# Designing a minibinder against a DUF1499 protein

A phenylalanine in a loop marked the binding site on the target, a DUF1499 domain-containing protein from Gammaproteobacteria. Several side chains of an 80-residue helical minibinder converged on its ring. All structures and binding effects described here were predicted by computation, and none was measured in a laboratory.

Target sequence: MQADSDELPCPESPNCVSSLVSGKQNISPLYFNDTDNSQIKERLVNTLQSWPNAEVISSNEQVVITVFTTPWLKFKDDLILIIRPDGRVDVRSSSRIGYYDFGANRRRVELLRATLTPVQ

Starting binder: MKFLKKFKSKKEYINIKILLSDFEYYEENDGESPEDFNEDIFDKIDEKLVKEIKKYAKMPGKKGLKKMKKALKKYIKAME

Computed backbone of the complex, before any changes:
């Protein structure tokens, strides 16, 4: 059971995924081998800044917030990352408007996971 | 060129049919995207159709997808 779902909630629409909700909108958190939050934040920000459709709008050792503009439909999606002391990073990726995101929010989080935290 | 125009229309027709199939999957699977969906497909179809899809994709609730499918079907019918 996900703890503190109130931190990263999703509406019922399929254009939101969160590591703190259950059901179809659930997505796994990121897990880092490093436990230094400054290094985790730096890796997240450096990766996200390298993505052409991403703008990191806020970052510190606890929270990274990025806005994505989808390349063809120009949706604005918000990616919120919460860095926990134990190297867990809780995540929510959600579209600001509409109902269907064509899987963009889930794919974005999975690409980030694959890039930064490859599982053996 | 007349040959190039025909070739482009066939390619666009195929892409619109693929997109319709993707949207039918998306609707049938309660918002789960097909494994092979790629947003680059929007660069391969008529810009006016993309604008219609963008408009309907912004609608709240499930009606937007139905309107998107209807727009695709209208283009397919016009190309057949």
């Amino acid at each position: 059971m996900q703890a503190d779902s109130d931190e990263l909630p999703c509406p019922e629409s399929p254009n939101c995924v969160s590591s703190l909700v259950s059901g179809k909108q659930n997505i796994s958190p990121l897990y880092f081998n490093d436990t230094d939050n400054s290094q985790i934040k730096e890796r997240l920000v450096n990766t996200l800044q390298s993505w052409p459709n991403a703008e990191v709008i806020s970052s510190n050792e606890q929270v990274v917030i990025t806005v994505f503009t989808t390349p063809w439909l120009k949706f604005k999606d918000d990616l919120i990352l919460i860095i926990r002391p134990d190297g867990r990073v809780d995540v929510r990726s959600s579209s600001r408007i509409g109902y269907y995101d064509f899987g963009a929010n889930r794919r974005r989080v999975e690409l980030l996971r694959a890039t930064l935290t490859p599982v053996q | 060129m007349k040959f190039l125009k025909k070739f482009k229309s066939k390619k666009e027709y195929i892409n619109i049919k693929i997109l319709l199939s993707d949207f039918e999957y998306y609707e049938e699977n309660d918002g789960e995207s097909p494994e092979d969906f790629n947003e680059d497909i929007f660069d391969k179809i008529d810009e006016k159709l993309v604008k219609e899809i963008k408009k309907y994709a912004k609608m709240p609730g499930k009606k937007g997808l139905k309107k998107m499918k209807k727009a695709l079907k209208k283009y397919i019918k016009a190309m057949e």

That phenylalanine, target F102, met binder residues F23, Y26, F37, A57 and M68. The binder's second helix lay against target W72 and L73, its third reached target F75 and I97, and its fourth touched target Y99 and Y100. Binder D30 formed a salt bridge with target K24.

Every mutation was made in the binder, and each variant was compared with the template, the best design up to that point.

## D30E/D40E/D43S/K58E

Introducing D30E/D40E/D43S/K58E was predicted to raise binding, and this variant became the template. In helix 3, E58 kept the lysine's contact with target I97 and added F75. In helix 2, the longer E40 rested on target W72, which D40 had only grazed. S43 still met that tryptophan, and E30 preserved the salt bridge. The extra packing may have helped, but no mutation was tested alone.

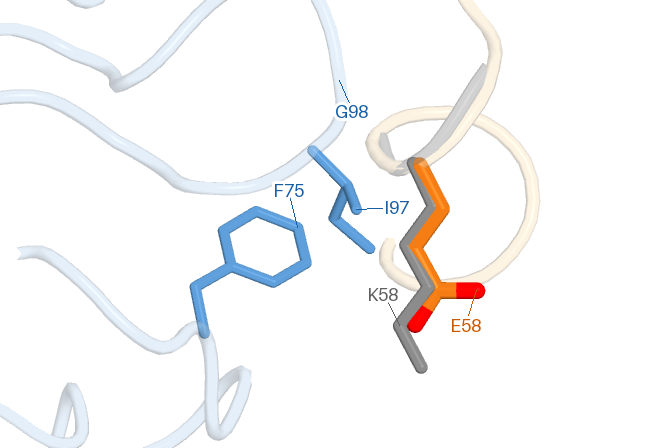
K58E beside target F75, I97 and G98, with the old side chain gray, the new one orange and target residues blue. The close-ups each come from a single predicted structure, whose polar contacts are dashed; some don't hold up in repeat predictions, and the text doesn't count them.

## F23D/Y26I/E40I/L65Y

Taken as a whole, the F23D/Y26I/E40I/L65Y variant was expected to bind far less tightly than the template. It could not be placed reliably on the target. Previously, binder F23 and Y26 had covered target F102, while E40 met target W72 and L65 met target Y100. Putting a charged aspartate where a ring had made nonpolar contact was one plausible cost.

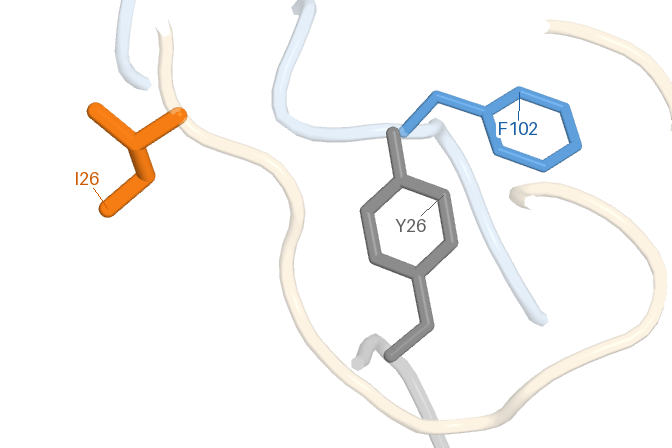
Y26I near target F102, with the variant laid onto the template's pose.

## E39L/P60Y

When E39L/P60Y was evaluated, its computed binding was much weaker than the template's. Binder E39 had leaned on target W72, and loop residue P60 had just brushed target Y99. No dependable pose emerged to explain the loss. Proline restricts the backbone, so its replacement may have mattered despite so little direct contact.

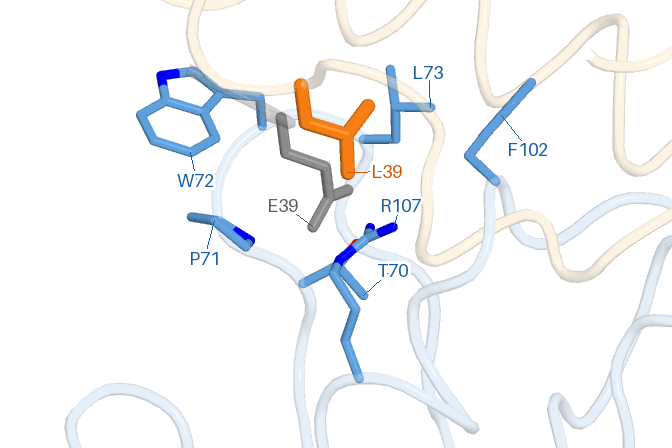
E39L superimposed on the template's pose, near target P71, W72, L73 and F102.

## Y26A

The Y26A variant's predicted grip was tighter than before, and it became the template. The helix 1 tyrosine had packed against target F102 and hydrogen-bonded to its backbone, whereas alanine sat against target Y100. Binder F23 and S33 also gained packing with Y100, and S33 traded a hydrogen bond to target R107 for one to Y100. The small side chain probably made room for this arrangement. Even a residue with good contacts of its own can obstruct those of its neighbors.

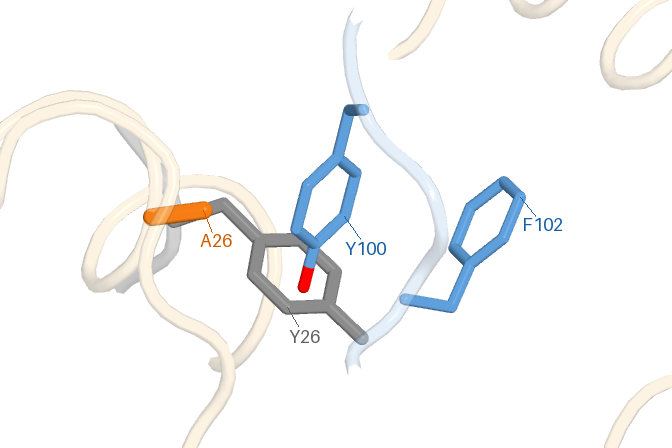
Y26A beside target Y100 and F102.

## S33N/F42I

Following S33N/F42I, the target was predicted to be bound far worse than by the template. In the binder's loop, N33 kept the hydrogen bond to target Y100, but its backbone partner shifted from target F102 to G103. In helix 2, I42 still touched target L73 and F102 but lost W72. Either the shifted bond or the missing aromatic contact could have been responsible.

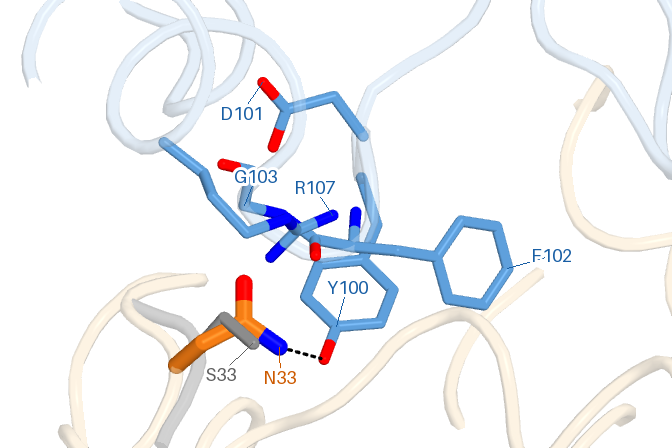
S33N among target Y100, F102, G103 and R107.

## E30D/G61N

The modelled interface after E30D/G61N was plausibly more stable, and both mutations passed into the template. Restoring aspartate at binder position 30 kept the salt bridge to target K24, without the glutamate's packing. N61, like the glycine, hardly reached target Y99. Nearby, however, binder M59 gained a main-chain hydrogen bond with the backbone of Y99. Replacing a flexible glycine may have settled this loop, although the two mutations were not separated.

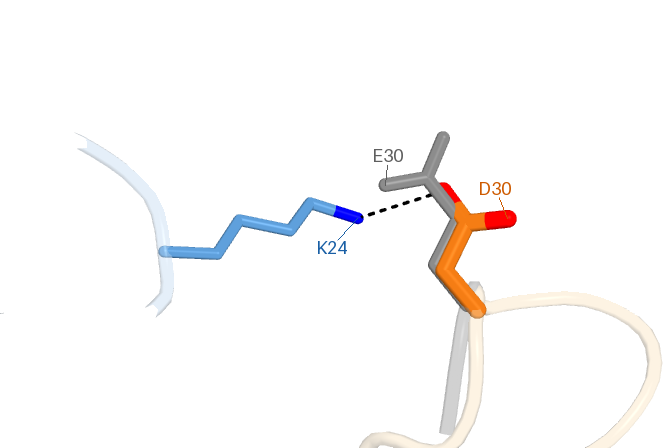
E30D beside target K24.

## E39Y/P60K

Introducing E39Y/P60K was predicted to lower binding sharply. In the template, E39 lay on target W72 and P60 skimmed target G98 and Y99; the variant had no trustworthy pose. These binder positions had now fared badly with different pairs of replacements, suggesting that at least one original residue was important.

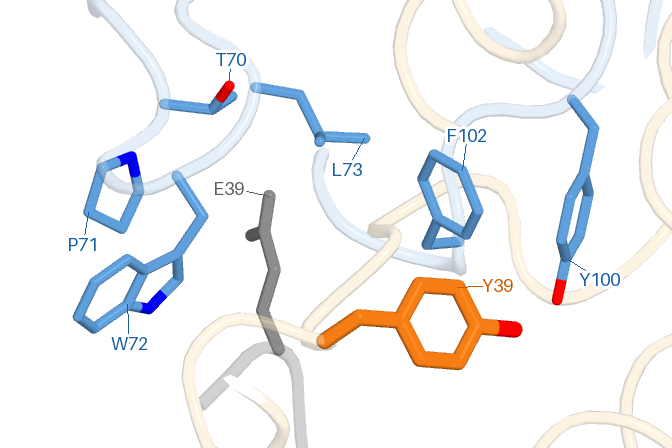
E39Y overlaid on the template's pose, near target W72, L73, Y100 and F102.

## D30I/G31M/I53M/A57W

The D30I/G31M/I53M/A57W variant was expected to bind much less tightly than the template, and its placement was uncertain. Isoleucine could not replace the charge that paired binder D30 with target K24. Binder A57 had nestled against target F75 and F102, where tryptophan may have been too bulky. Binder G31 and I53 had made only glancing contacts.

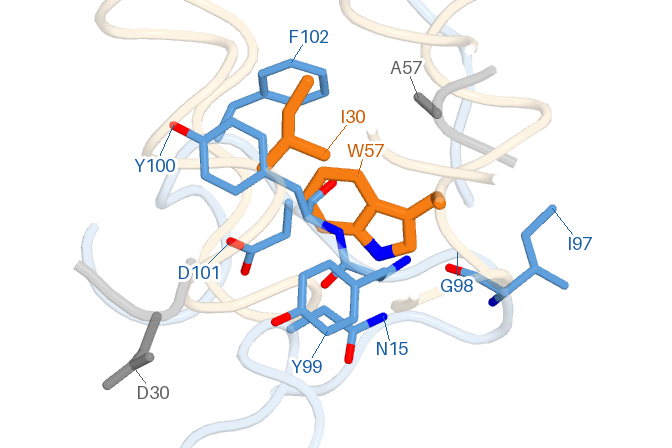
A57W and D30I laid onto the template's pose, with target I97, Y99, Y100 and F102.

## E39H/K54R/E58W/M59Y

On evaluation, E39H/K54R/E58W/M59Y gave far weaker predicted binding than the template. Binder H39 and Y59 preserved their predecessors' contacts. R54 moved its hydrogen bond from the backbone of target L73 to that of W72, while W58 added packing against target K74 and bonds to the L73 and G98 backbones. Elsewhere, binder S33 lost its hydrogen bond to target Y100, and binder A57 came away from target F102. Those central losses may have outweighed the new contacts.

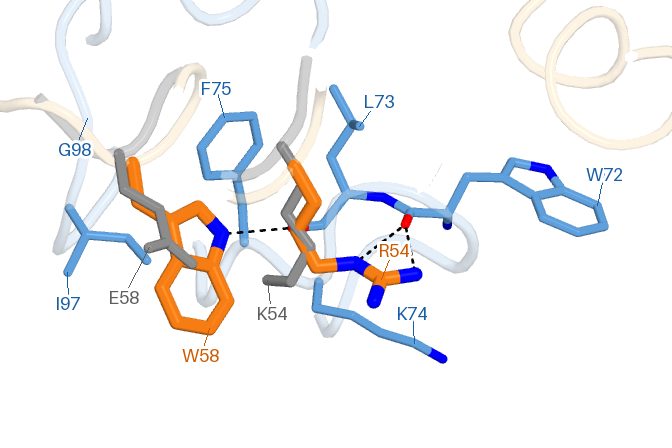
E58W and K54R beside target W72, L73, K74, F75, I97 and G98.

## S33H/K62G

The S33H/K62G variant's computed grip was much looser than before. H33 still hydrogen-bonded to target Y100 but lacked serine's bond to the F102 backbone. In helix 4, glycine gave up most of the lysine's contact with target Y99. New packing of binder I53 against target F102, and a backbone bond between binder A57 and target Y99, apparently did not compensate.

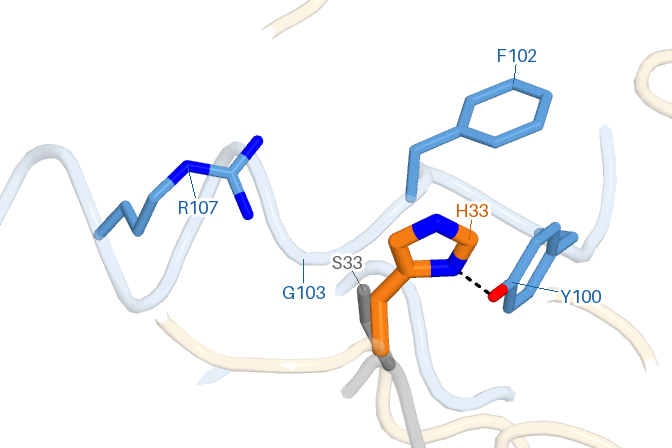
S33H among target Y100, F102, G103 and R107.

## N29Q/F42I/E58W/M59Y

Following N29Q/F42I/E58W/M59Y, predicted binding was far worse than the template's, and no reliable complex was obtained. Binder N29 had scarcely touched target K24, whereas binder F42 had spanned target W72, L73 and F102. Losing that ring was a plausible cause, but E58W and M59Y also added bulk near target F75, I97 and Y99.

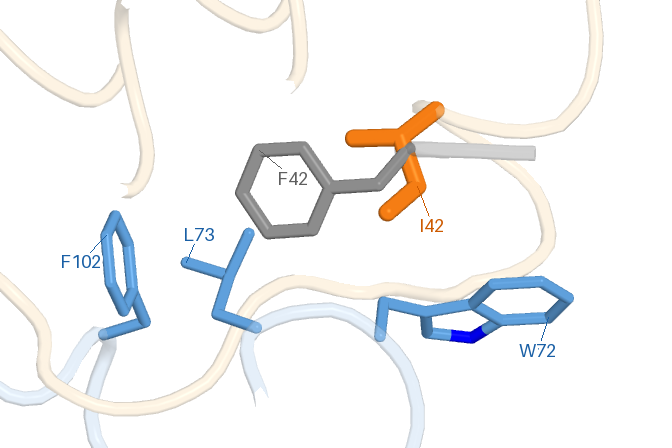
F42I superimposed on the template's pose, beside target W72, L73 and F102.

## D30V/S43Y/K54L/P60Q

The interface after D30V/S43Y/K54L/P60Q was predicted to be much less stable, with no well-defined pose. Valine could not form the salt bridge to target K24, nor could leucine supply lysine's hydrogen bond to the target L73 backbone. The variant also enlarged a side chain facing target W72 and removed the loop proline, leaving several possible causes.

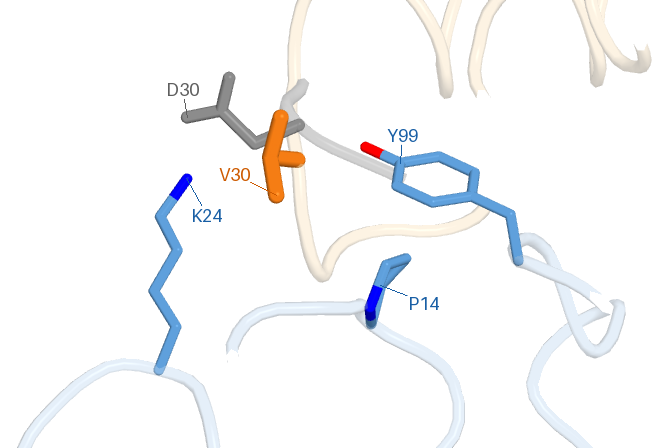
D30V overlaid on the template's pose, near target P14, K24 and Y99.

## E58K/P60K

Introducing E58K/P60K lowered computed binding greatly and left the pose unresolved. Binder E58 had rested against target F75 and I97, with P60 at the edge of target G98 and Y99. The starting design had adopted a pose with K58, so suspicion fell more on P60K or on the combined positive charge.

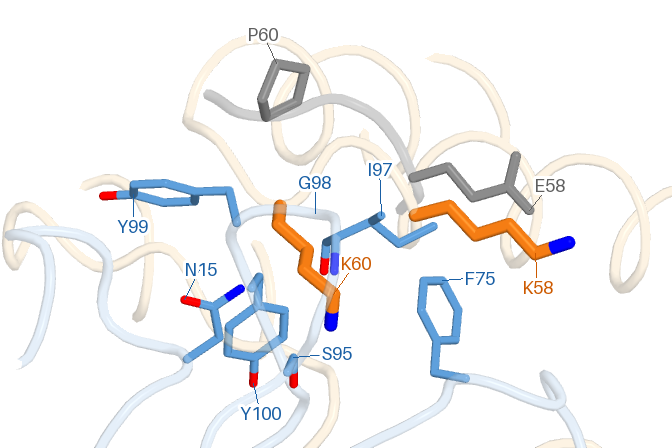
E58K and P60K laid onto the template's pose, near target F75, I97, G98 and Y99.

## E40M

Taken alone, E40M was expected to leave binding about as tight as the template's, and it was not carried forward. In this template, binder E40 only grazed target W72, while methionine packed against it. The added nonpolar contact brought no evident benefit, suggesting that this position was peripheral.

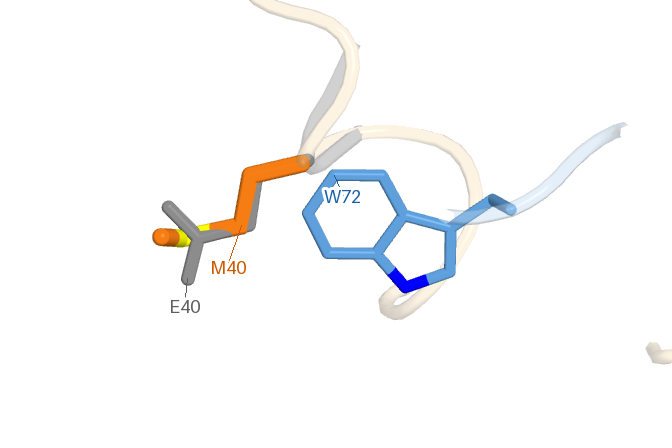
E40M beside target W72.

## K54M

When K54M was evaluated, its predicted binding was weaker than the template's. Methionine retained the packing against target L73 but lost the hydrogen bond to that residue's backbone. It resembles lysine's flexible stem without the charged, hydrogen-donating tip, so this single mutation suggested that the tip was useful.

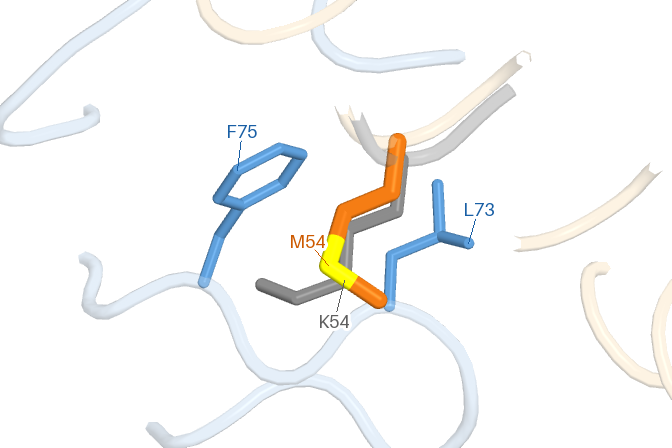
K54M beside target L73 and F75.

## F42I/V50W

The F42I/V50W variant's modelled grip was far looser than before. I42 held on to target L73 but lost W72 and F102, and W50 merely exchanged a faint contact with target L73 for one with W72. Binder F23 and A26 no longer packed against target Y100, and S33 lost its hydrogen bond there. Binder A26 and L65 gained contact with target F102, and E39 bonded to the target L73 backbone, apparently without making up the loss. Every variant containing F42I had fared badly, though always with other mutations present.

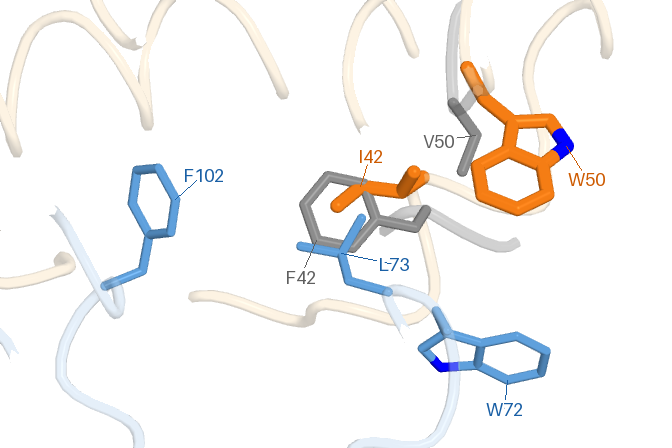
F42I and V50W beside target W72, L73 and F102.

## S33V/E39Y/E58K/P60K

Following S33V/E39Y/E58K/P60K, the target was predicted to be bound much worse than by the template. Valine lacked the hydroxyl of binder S33, a residue that had hydrogen-bonded to target Y100 and F102. The other mutations had already appeared in poorly performing variants, and without a credible pose the contacts could not settle the cause.

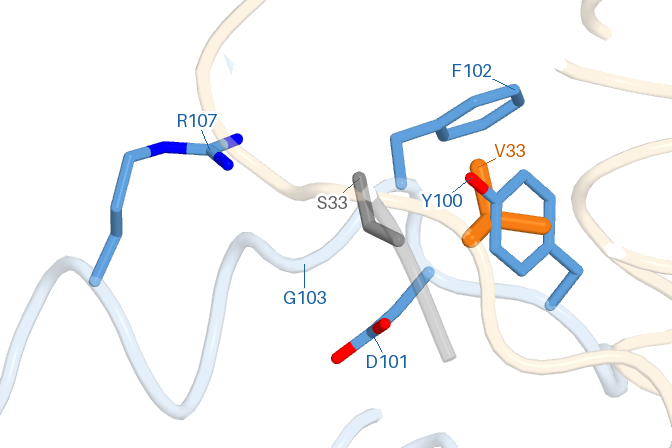
S33V superimposed on the template's pose, near target Y100, F102, G103 and R107.

## The final design: Y26A/D40E/D43S/K58E/G61N

The best design was the template established by E30D/G61N. It carried Y26A/D40E/D43S/K58E/G61N, with position 30 back at its original aspartate. It was predicted to bind far better than the starting binder, and its interface was modelled with confidence.

Final binder: MKFLKKFKSKKEYINIKILLSDFEYAEENDGESPEDFNEEIFSKIDEKLVKEIKKYAEMPNKKGLKKMKKALKKYIKAME

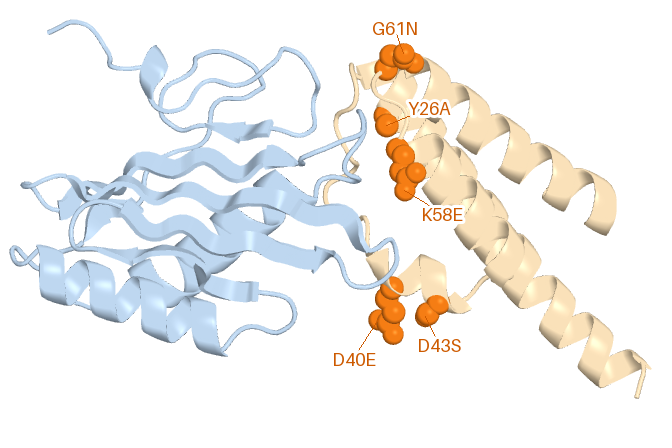
The final complex, with the target pale blue, the binder pale orange and side chains that differ from the start as orange spheres.

## What the predictions favored against this target

The predictions favored a nonpolar surround for target F102, built from binder F23, F37, F42, A57 and M68, with the ring of F42 also reaching target W72 and L73. The clearest single gain came from a small residue at binder position 26, which joined F23, S33 and L65 against target Y100. Binder E39 and S43 lay on target W72, and binder E58 covered target F75 and I97.

The favored polar contacts were an acid at binder position 30 for target K24, serine at 33 for target Y100 and the F102 backbone, and lysine at 54 for the target L73 backbone. The binder loop containing P60 and N61 presented the M59 backbone to target Y99, with K62 packed alongside.

The predictions argued against tyrosine at binder position 26 and a nonpolar replacement for K54. More tentatively, because the mutations came in groups, they argued against replacing binder F23, S33, E39, F42 or P60, removing the charge at 30, or placing tryptophan at 57 or 58. Extra contacts did not by themselves improve predicted binding, particularly when the fit around target Y100 and F102 was disturbed.